# Substitutions in a nanobody modelled against flagellin modification protein A

The starting design was a 122-residue nanobody (VHH) directed at bacterial flagellin modification protein A.

Target sequence: MFSQRMIRHFKQQGHGNLIHVSSIQGITAPKFEHYVGTSMVSPIEYSAIKAGLIAVTRYLAKYCKGNNIRVNCISPGGILDNQPESFLEKYRESCNDKGMLDAEDVVGALLFLLSDHTQYLTGQNIIIDDGWSL

Starting nanobody: QVQLQESGGGLVQAGGSLRLSCAASGTIYSSNIMGWYRQAPGKERELVASIFSNGITYYADSVKGRFTISRDNAKNTVYLQMNSLKPEDTAVYYCAVYDIFPEYGVVGLDYWGQGTQVTVSS

Co-folded model of the target and the binder:
């Protein structure tokens, strides 16, 4: 597993910070009605992998006790990438304000986790989805 | 193993300018985040500015409009142009690099430099 190789490197380095990129699909089911009339699918293995990353985040965070290593994950909502308008409209209905995000909307959370201000924040999942999963 | 070398610090009067440079030696991933952090005496290290390998930038509110971050990907070098300097900008400035591994959905491998002192006199 790639993350295990990273942890070995961090132990030799004497410090580290690891962030997994999960998804809201790791914490809630797809809203299958959003896909009606599109060629898009939400594969079951995607949900399994993304849920697994959240669990692995907690595992590795605790596994690294005493090594000056933090492990967290972020769970973005949908990122705008030429999705059909019918999908975007239904997606937006489940959100508070914006709807589908731009990649830039996730940057603040990423930089927060990389900063020294969060040195004791570990094992956590930060959701950025404009309230979609609530 | 990546080594970061900061340069360009020094003493300057308020209202003046400095340009910081940080060159990365060794192998870094083509997808990465380079950034500048600073730490004043008795304070926590804070993010000043970041630039992704694709050019997306971020600035702390305290430096917006005064500082400009840029990078030369061919030289693996990040720059911070600091204009209209104020005494509160006095700090040790650190360069940092974080690699992005998009095929694994991972951001990690943080490299830090030794820091360069910036002192702004009133």
């Amino acid at each position: 597993m790639f993350s295990q190789r990273m942890i070995r490197h961090f132990k030799q380095q004497g410090h580290g910070n690891l962030i997994h990129v999960s998804s809201i699909q790791g914490i809630t089911a797809p809203k299958f009605e959003h896909y009606v009339g599109t060629s898009m699918v939400s594969p079951i293995e995607y949900s399994a992998i993304k849920a697994g990353l959240i669990a692995v985040t907690r595992y590795l965070a605790k596994y690294c006790k005493g090594n000056n290593i933090r492990v967290n994950c972020i769970s973005p909502g949908g990122i705008l990438d030429n999705q059909p308008e019918s999908f975007l409209e239904k997606y937006r209905e489940s959100c508070n304000d914006k709807g589908m995000l731009d990649a830039e909307d996730v940057v603040g959370a990423l930089l927060f986790l990389l900063s020294d201000h969060t040195q004791y924040l570990t094992g956590q999942n930060i959701i950025i989805d404009d309230g979609w999963s609530l | 193993q990546v080594q970061l070398q900061e340069s360009g610090g020094g003493l300057v009067q308020a209202g003046g300018s400095l340009r910081l440079s940080c060159a990365a030696s060794g192998t870094i991933y083509s997808s990465n985040i380079m950034g500048w952090y600073r730490q004043a005496p008795g304070k926590e290290r804070e993010l000043v500015a970041s630039i992704f390998s694709n050019g997306i930038t971020y600035y702390a509110d305290s430096v917006k409009g005064r500082f400009t971050i840029s990078r030369d990907n061919a030289k693996n070098t990040v720059y911070l142009q600091m204009n209209s300097l104020k005494p509160e900008d006095t700090a040790v400035y650190y360069c940092a690099v974080y690699d992005i591994f998009p095929e694994y959905g991972v951001v990690g491998l943080d490299y830090w430099g030794q820091g360069t002192q910036v002192t702004v006199s009133s």

All structures and binding effects were computed, and none was measured. Numbering is sequential along each chain and follows no antibody scheme.

The binder's CDR3 lay along a target strand, with Gly105 and Val107 forming backbone hydrogen bonds to target Val21 and Ile19. Binder Phe101, Tyr104 and Val106 gathered around target Phe2, while CDR2 and nearby residues covered the helix carrying target Leu110, Leu111 and Leu114. Framework Glu44 and Arg45 met target His117 and Asp116. Each step modified the best design so far, termed the incumbent.

## Step 1: G105W

Following G105W, the binder was predicted to bind the target much more tightly. Glycine had offered only its backbone bond to target Val21. Tryptophan kept that bond and packed against target Val21, Ile49, Lys50 and Leu53, probably covering a largely nonpolar patch that glycine left bare. Although binder Leu109 lost some packing, the variant became the incumbent.

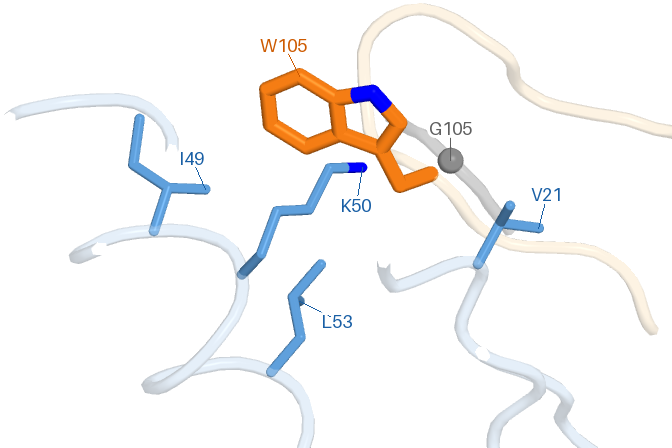
G105W near target Val21, Ile49, Lys50 and Leu53, with the old side chain gray, the new one orange and target residues blue. Each close-up shows one of several predicted models, with close polar atoms joined by dashes; the discussion ignores those that don't recur across predictions.

## Step 2: F101T

The F101T variant appeared, in the model, to bind far less strongly than the incumbent. Binder Phe101 had packed against target Phe2 and Met6, and with threonine no reliable pose emerged. A small polar side chain presumably could not replace the ring on this hydrophobic surface. Phe101 was retained.

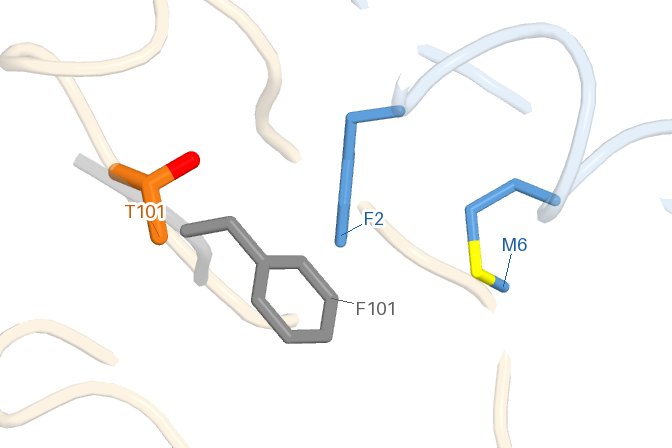
F101T beside target Phe2 and Met6.

## Step 3: Y98F

Variant Y98F gave a predicted gain in affinity. Both rings packed against target Leu114, so the contacts did not explain the difference, though shedding a hydroxyl beside a leucine may have been favorable. The substitution joined Trp105 in the incumbent.

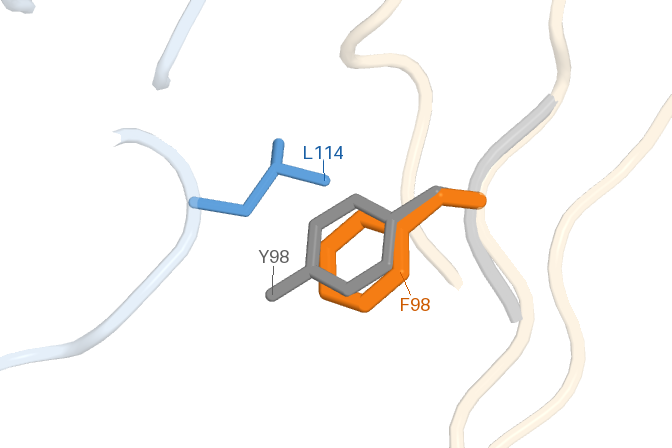
Y98F beside target Leu114.

## Step 4: T57I, F98Y and W105G

Per the model, T57I, F98Y and W105G together probably lowered affinity. Binder position 57 made no stable target contact with either side chain, and Tyr98 still met target Leu114, but Gly105 gave up all the tryptophan's packing. Undoing both earlier gains plausibly accounted for the decline, although the effect of T57I was not isolated. The incumbent stood.

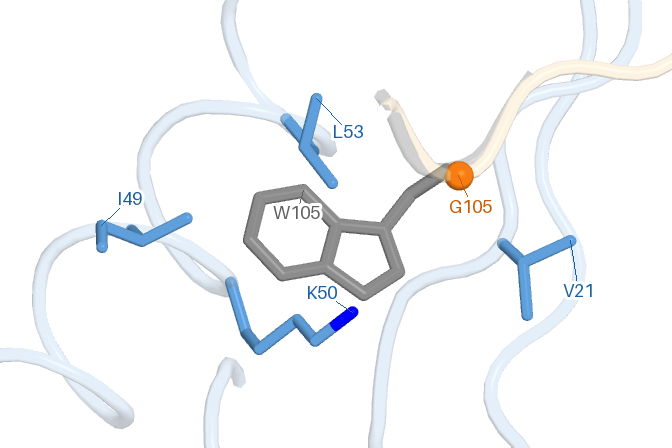
W105G near target Val21, Ile49, Lys50 and Leu53.

## Step 5: S50M

With S50M, the binder was expected to bind much less tightly. Serine in CDR2 had rested against target Leu111, and methionine reached target Leu114 as well. The added contact did not explain the loss, but a long side chain may have crowded this part of the interface. Ser50 was kept.

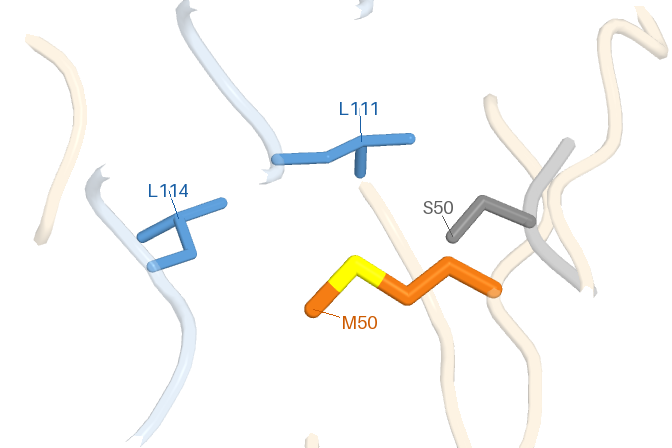
S50M beside target Leu111 and Leu114.

## Step 6: F98H, D99F and W105N

The variant combining F98H, D99F and W105N seemed, by computation, to bind more strongly than the incumbent. Binder His98 preserved the packing on target Leu114, and position 99 had no lasting target contact before or after. Asn105 kept the backbone bond and the packing on target Val21 and Leu53, lost Ile49, and hydrogen-bonded to Lys50 where tryptophan had packed against it. A polar partner may have suited that lysine, but no single substitution could be credited. All three were carried forward.

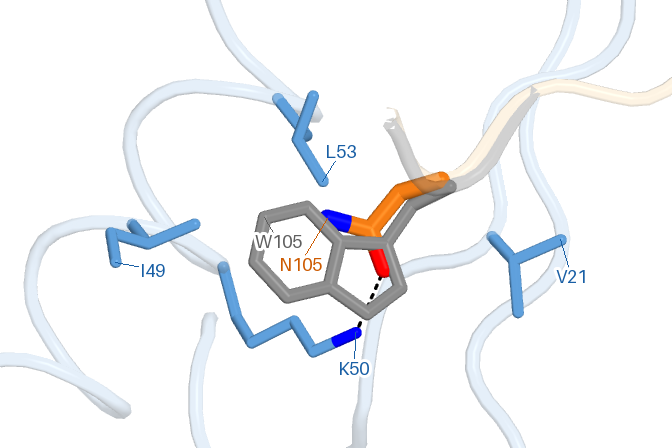
W105N near target Val21, Ile49, Lys50 and Leu53.

## Step 7: G108Y

For G108Y, the calculation showed a large loss in affinity. Binder Gly108 had only grazed target Met6 and Asn17, and the tyrosine variant could not be placed with confidence. There may have been no room for a ring, or the loop may have needed glycine's backbone freedom. The substitution was dropped.

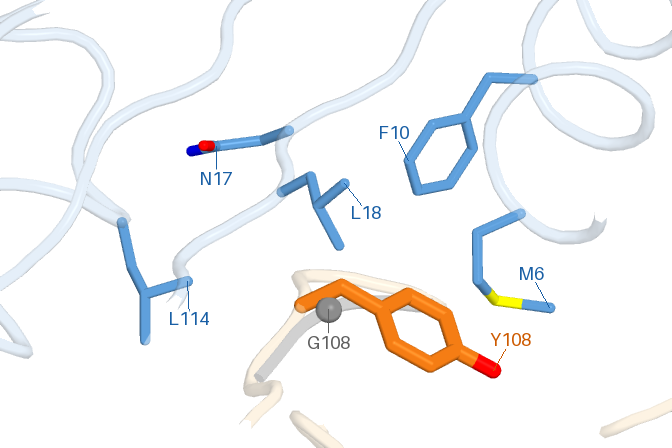
G108Y among target Met6, Phe10, Asn17, Leu18 and Leu114.

## Step 8: I56R

According to the model, I56R probably lowered affinity sharply. Isoleucine had packed against target Glu104, and arginine added a salt bridge to it and contact with target Val107. Other contacts also formed, but binder Leu47 and Ser50 left target Leu111, and binder Glu44 lost its hydrogen bond to target His117. The new charge pair may have come at the cost of shifting the binder. Ile56 remained.

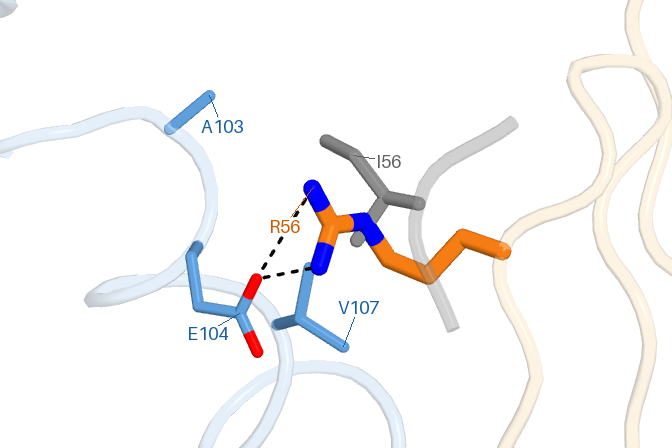
I56R near target Ala103, Glu104 and Val107.

## Step 9: S50R

After S50R, predicted binding was much weaker. Arginine kept serine's contact with target Leu111, packed on Leu114 and hydrogen-bonded to its backbone. Despite further gains elsewhere, the framework lost its hydrogen bond to target His117, its salt bridge to Asp116 and its packing on Leu111. As with methionine, the result suggested too little space for a long side chain, and the incumbent was unchanged.

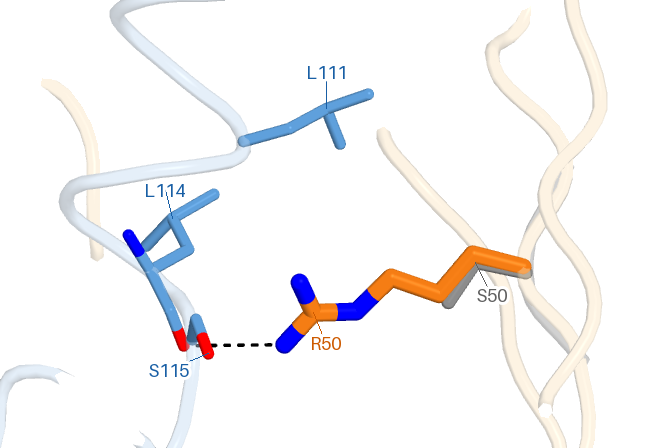
S50R near target Leu111, Leu114 and Ser115, with the old binder laid onto the new pose.

## Step 10: Y104W, L109P and Y111F

The variant with Y104W, L109P and Y111F appeared to bind far less strongly in the model. Binder Trp104 still packed on target Phe2, while Pro109 met target Met6 in place of leucine's partner, His9. Binder Phe111 lost tyrosine's faint contact with His9, and binder Phe101 left Met6. Proline may have distorted CDR3, but the three effects could not be separated. None was adopted.

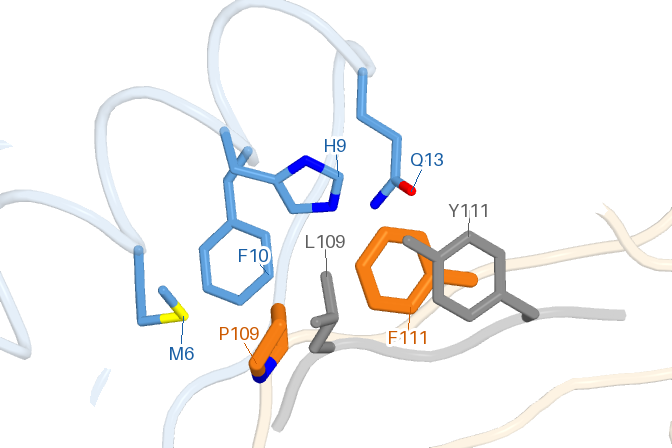
L109P and Y111F near target Met6, His9, Phe10 and Gln13.

## Step 11: Y104I

Variant Y104I showed a computed loss in affinity. Isoleucine still touched target Phe2, but binder Val106 lost that partner and binder Phe101 lost target Met6, among other shifts. A flat ring probably supported this hydrophobic cluster better than a branched side chain did. Tyr104 was retained.

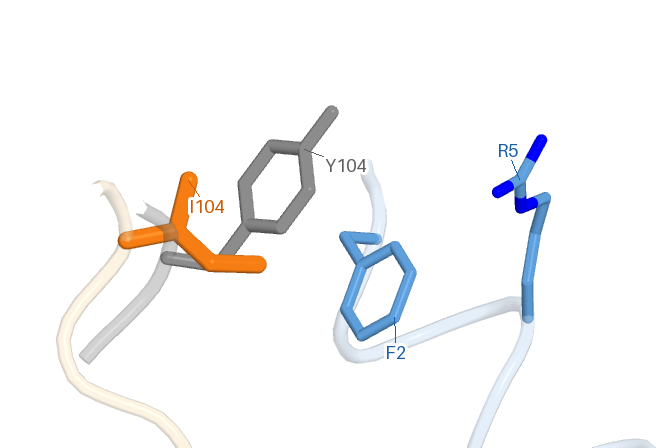
Y104I beside target Phe2 and Arg5.

## Step 12: F52Y, Y104S and G108A

The model indicated that F52Y, Y104S and G108A together probably cut affinity severely. No dependable pose was obtained. The set added a hydroxyl where binder Phe52 had packed on target Val107 and Leu110, removed a ring from beside target Phe2, and placed a methyl group near target Met6 and Asn17. Any of these could have contributed, and all were discarded.

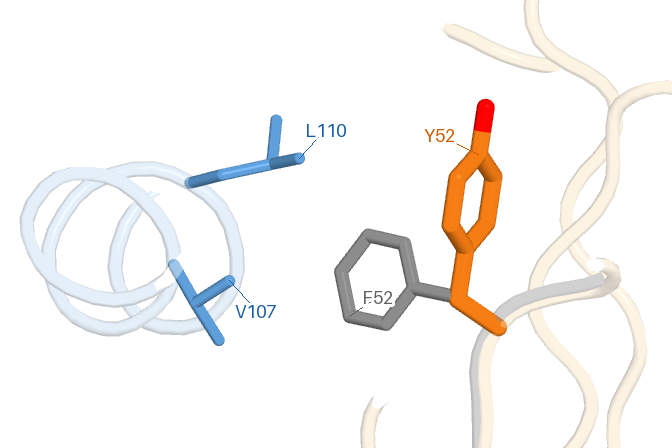
F52Y near target Val107 and Leu110, with the variant laid onto the earlier design's pose.

## Step 13: V107A

Following V107A, the binder was predicted to bind less tightly. Alanine preserved the backbone bond to target Ile19 but lost valine's packing on target Leu110 and Leu114. Valine's branches apparently filled space against the helix, and new contacts elsewhere did not compensate. Binder Val107 stayed.

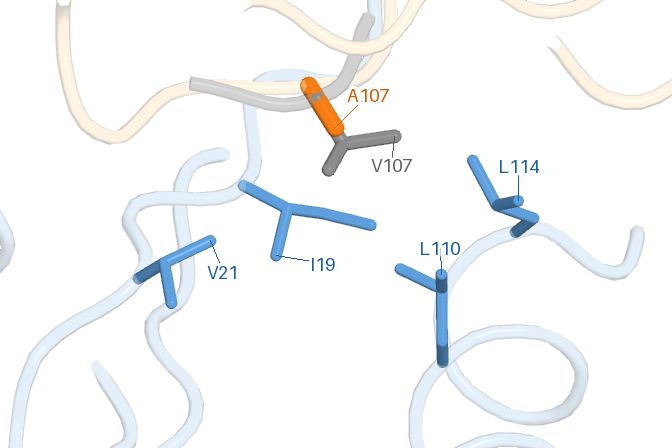
V107A near target Ile19, Val21, Leu110 and Leu114.

## Step 14: N105S

In the model, the N105S variant seemed to bind about as strongly as the incumbent. Serine kept both contacts with target Val21 and the hydrogen bond to target Lys50, but no longer reached Leu53. That leucine contact therefore appeared dispensable in this setting. With no clear gain, Asn105 was kept.

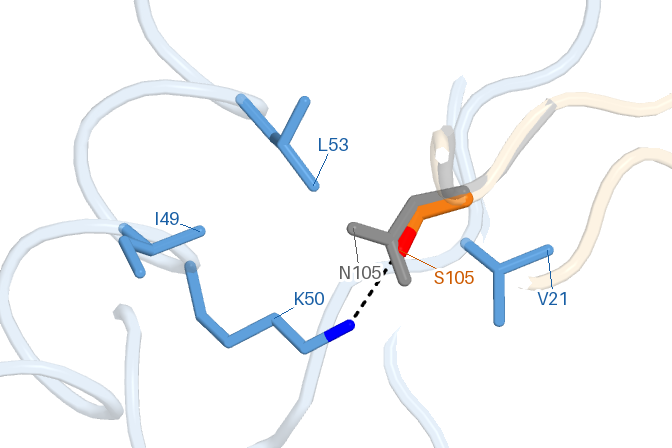
N105S near target Val21, Ile49, Lys50 and Leu53.

## Step 15: H98M

Variant H98M returned a large predicted loss in affinity. Methionine packed on target Leu114 as histidine had, but binder Val107 lost that leucine and binder Ser50 lost target Leu111. A rigid ring, shared by tyrosine, phenylalanine and histidine, may have organized the surrounding packing better than a flexible chain. His98 remained.

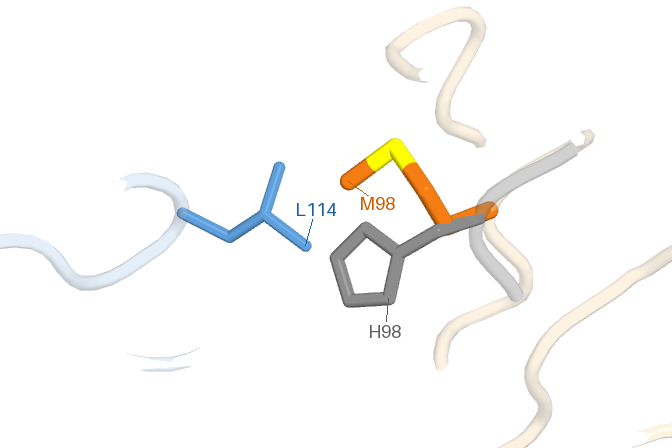
H98M beside target Leu114.

## Step 16: Y104F

Per the model, Y104F probably left affinity about unchanged. Both rings packed against target Phe2, suggesting that the hydroxyl contributed little. The incumbent was retained.

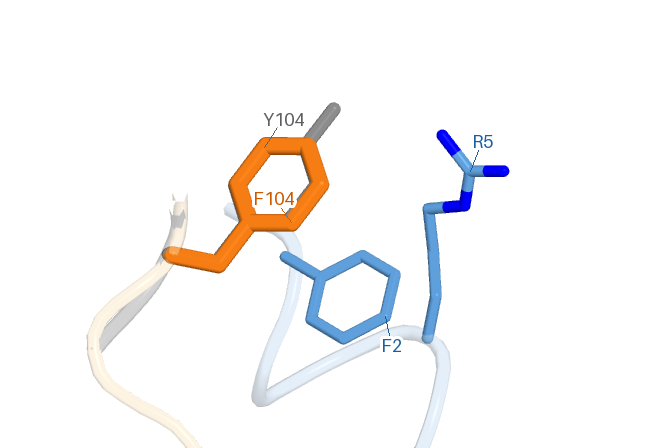
Y104F beside target Phe2 and Arg5.

## The final design

The best design arose in step 6 and differed from the start by Y98H, D99F and G105N. It was predicted to bind far more tightly than the starting nanobody, with a confidently modelled interface.

Final nanobody: QVQLQESGGGLVQAGGSLRLSCAASGTIYSSNIMGWYRQAPGKERELVASIFSNGITYYADSVKGRFTISRDNAKNTVYLQMNSLKPEDTAVYYCAVHFIFPEYNVVGLDYWGQGTQVTVSS

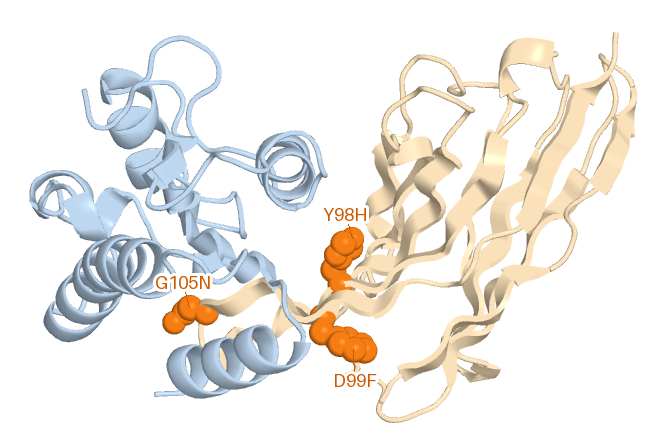
The final complex, with the target pale blue, the binder pale orange and side chains that differ from the start as orange spheres.

## What the target wants from a binder

The predictions favored a CDR3 bonded through its backbone to target Ile19 and Val21, with hydrophobic packing on either side. Near target Phe2 and Met6, they favored phenylalanine at binder position 101 and tyrosine or phenylalanine at 104. Against the helix bearing target Leu110 and Leu114, they favored valine at binder position 107 and a ring at 98. Binder position 105 did better with a side chain reaching target Val21 and Lys50, whether through tryptophan's broad packing or a small polar residue's hydrogen bond.

The best models also kept binder Leu47, Ser50, Phe52, Ile56 and Tyr58 on that helix, and framework Glu44 and Arg45 paired with target His117 and Asp116. The predictions disfavored long side chains at binder position 50, arginine at 56, methionine at 98, tyrosine in place of Gly108, and smaller side chains at 101 or 107. A new salt bridge or hydrogen bond brought no predicted benefit when established contacts were lost along with it.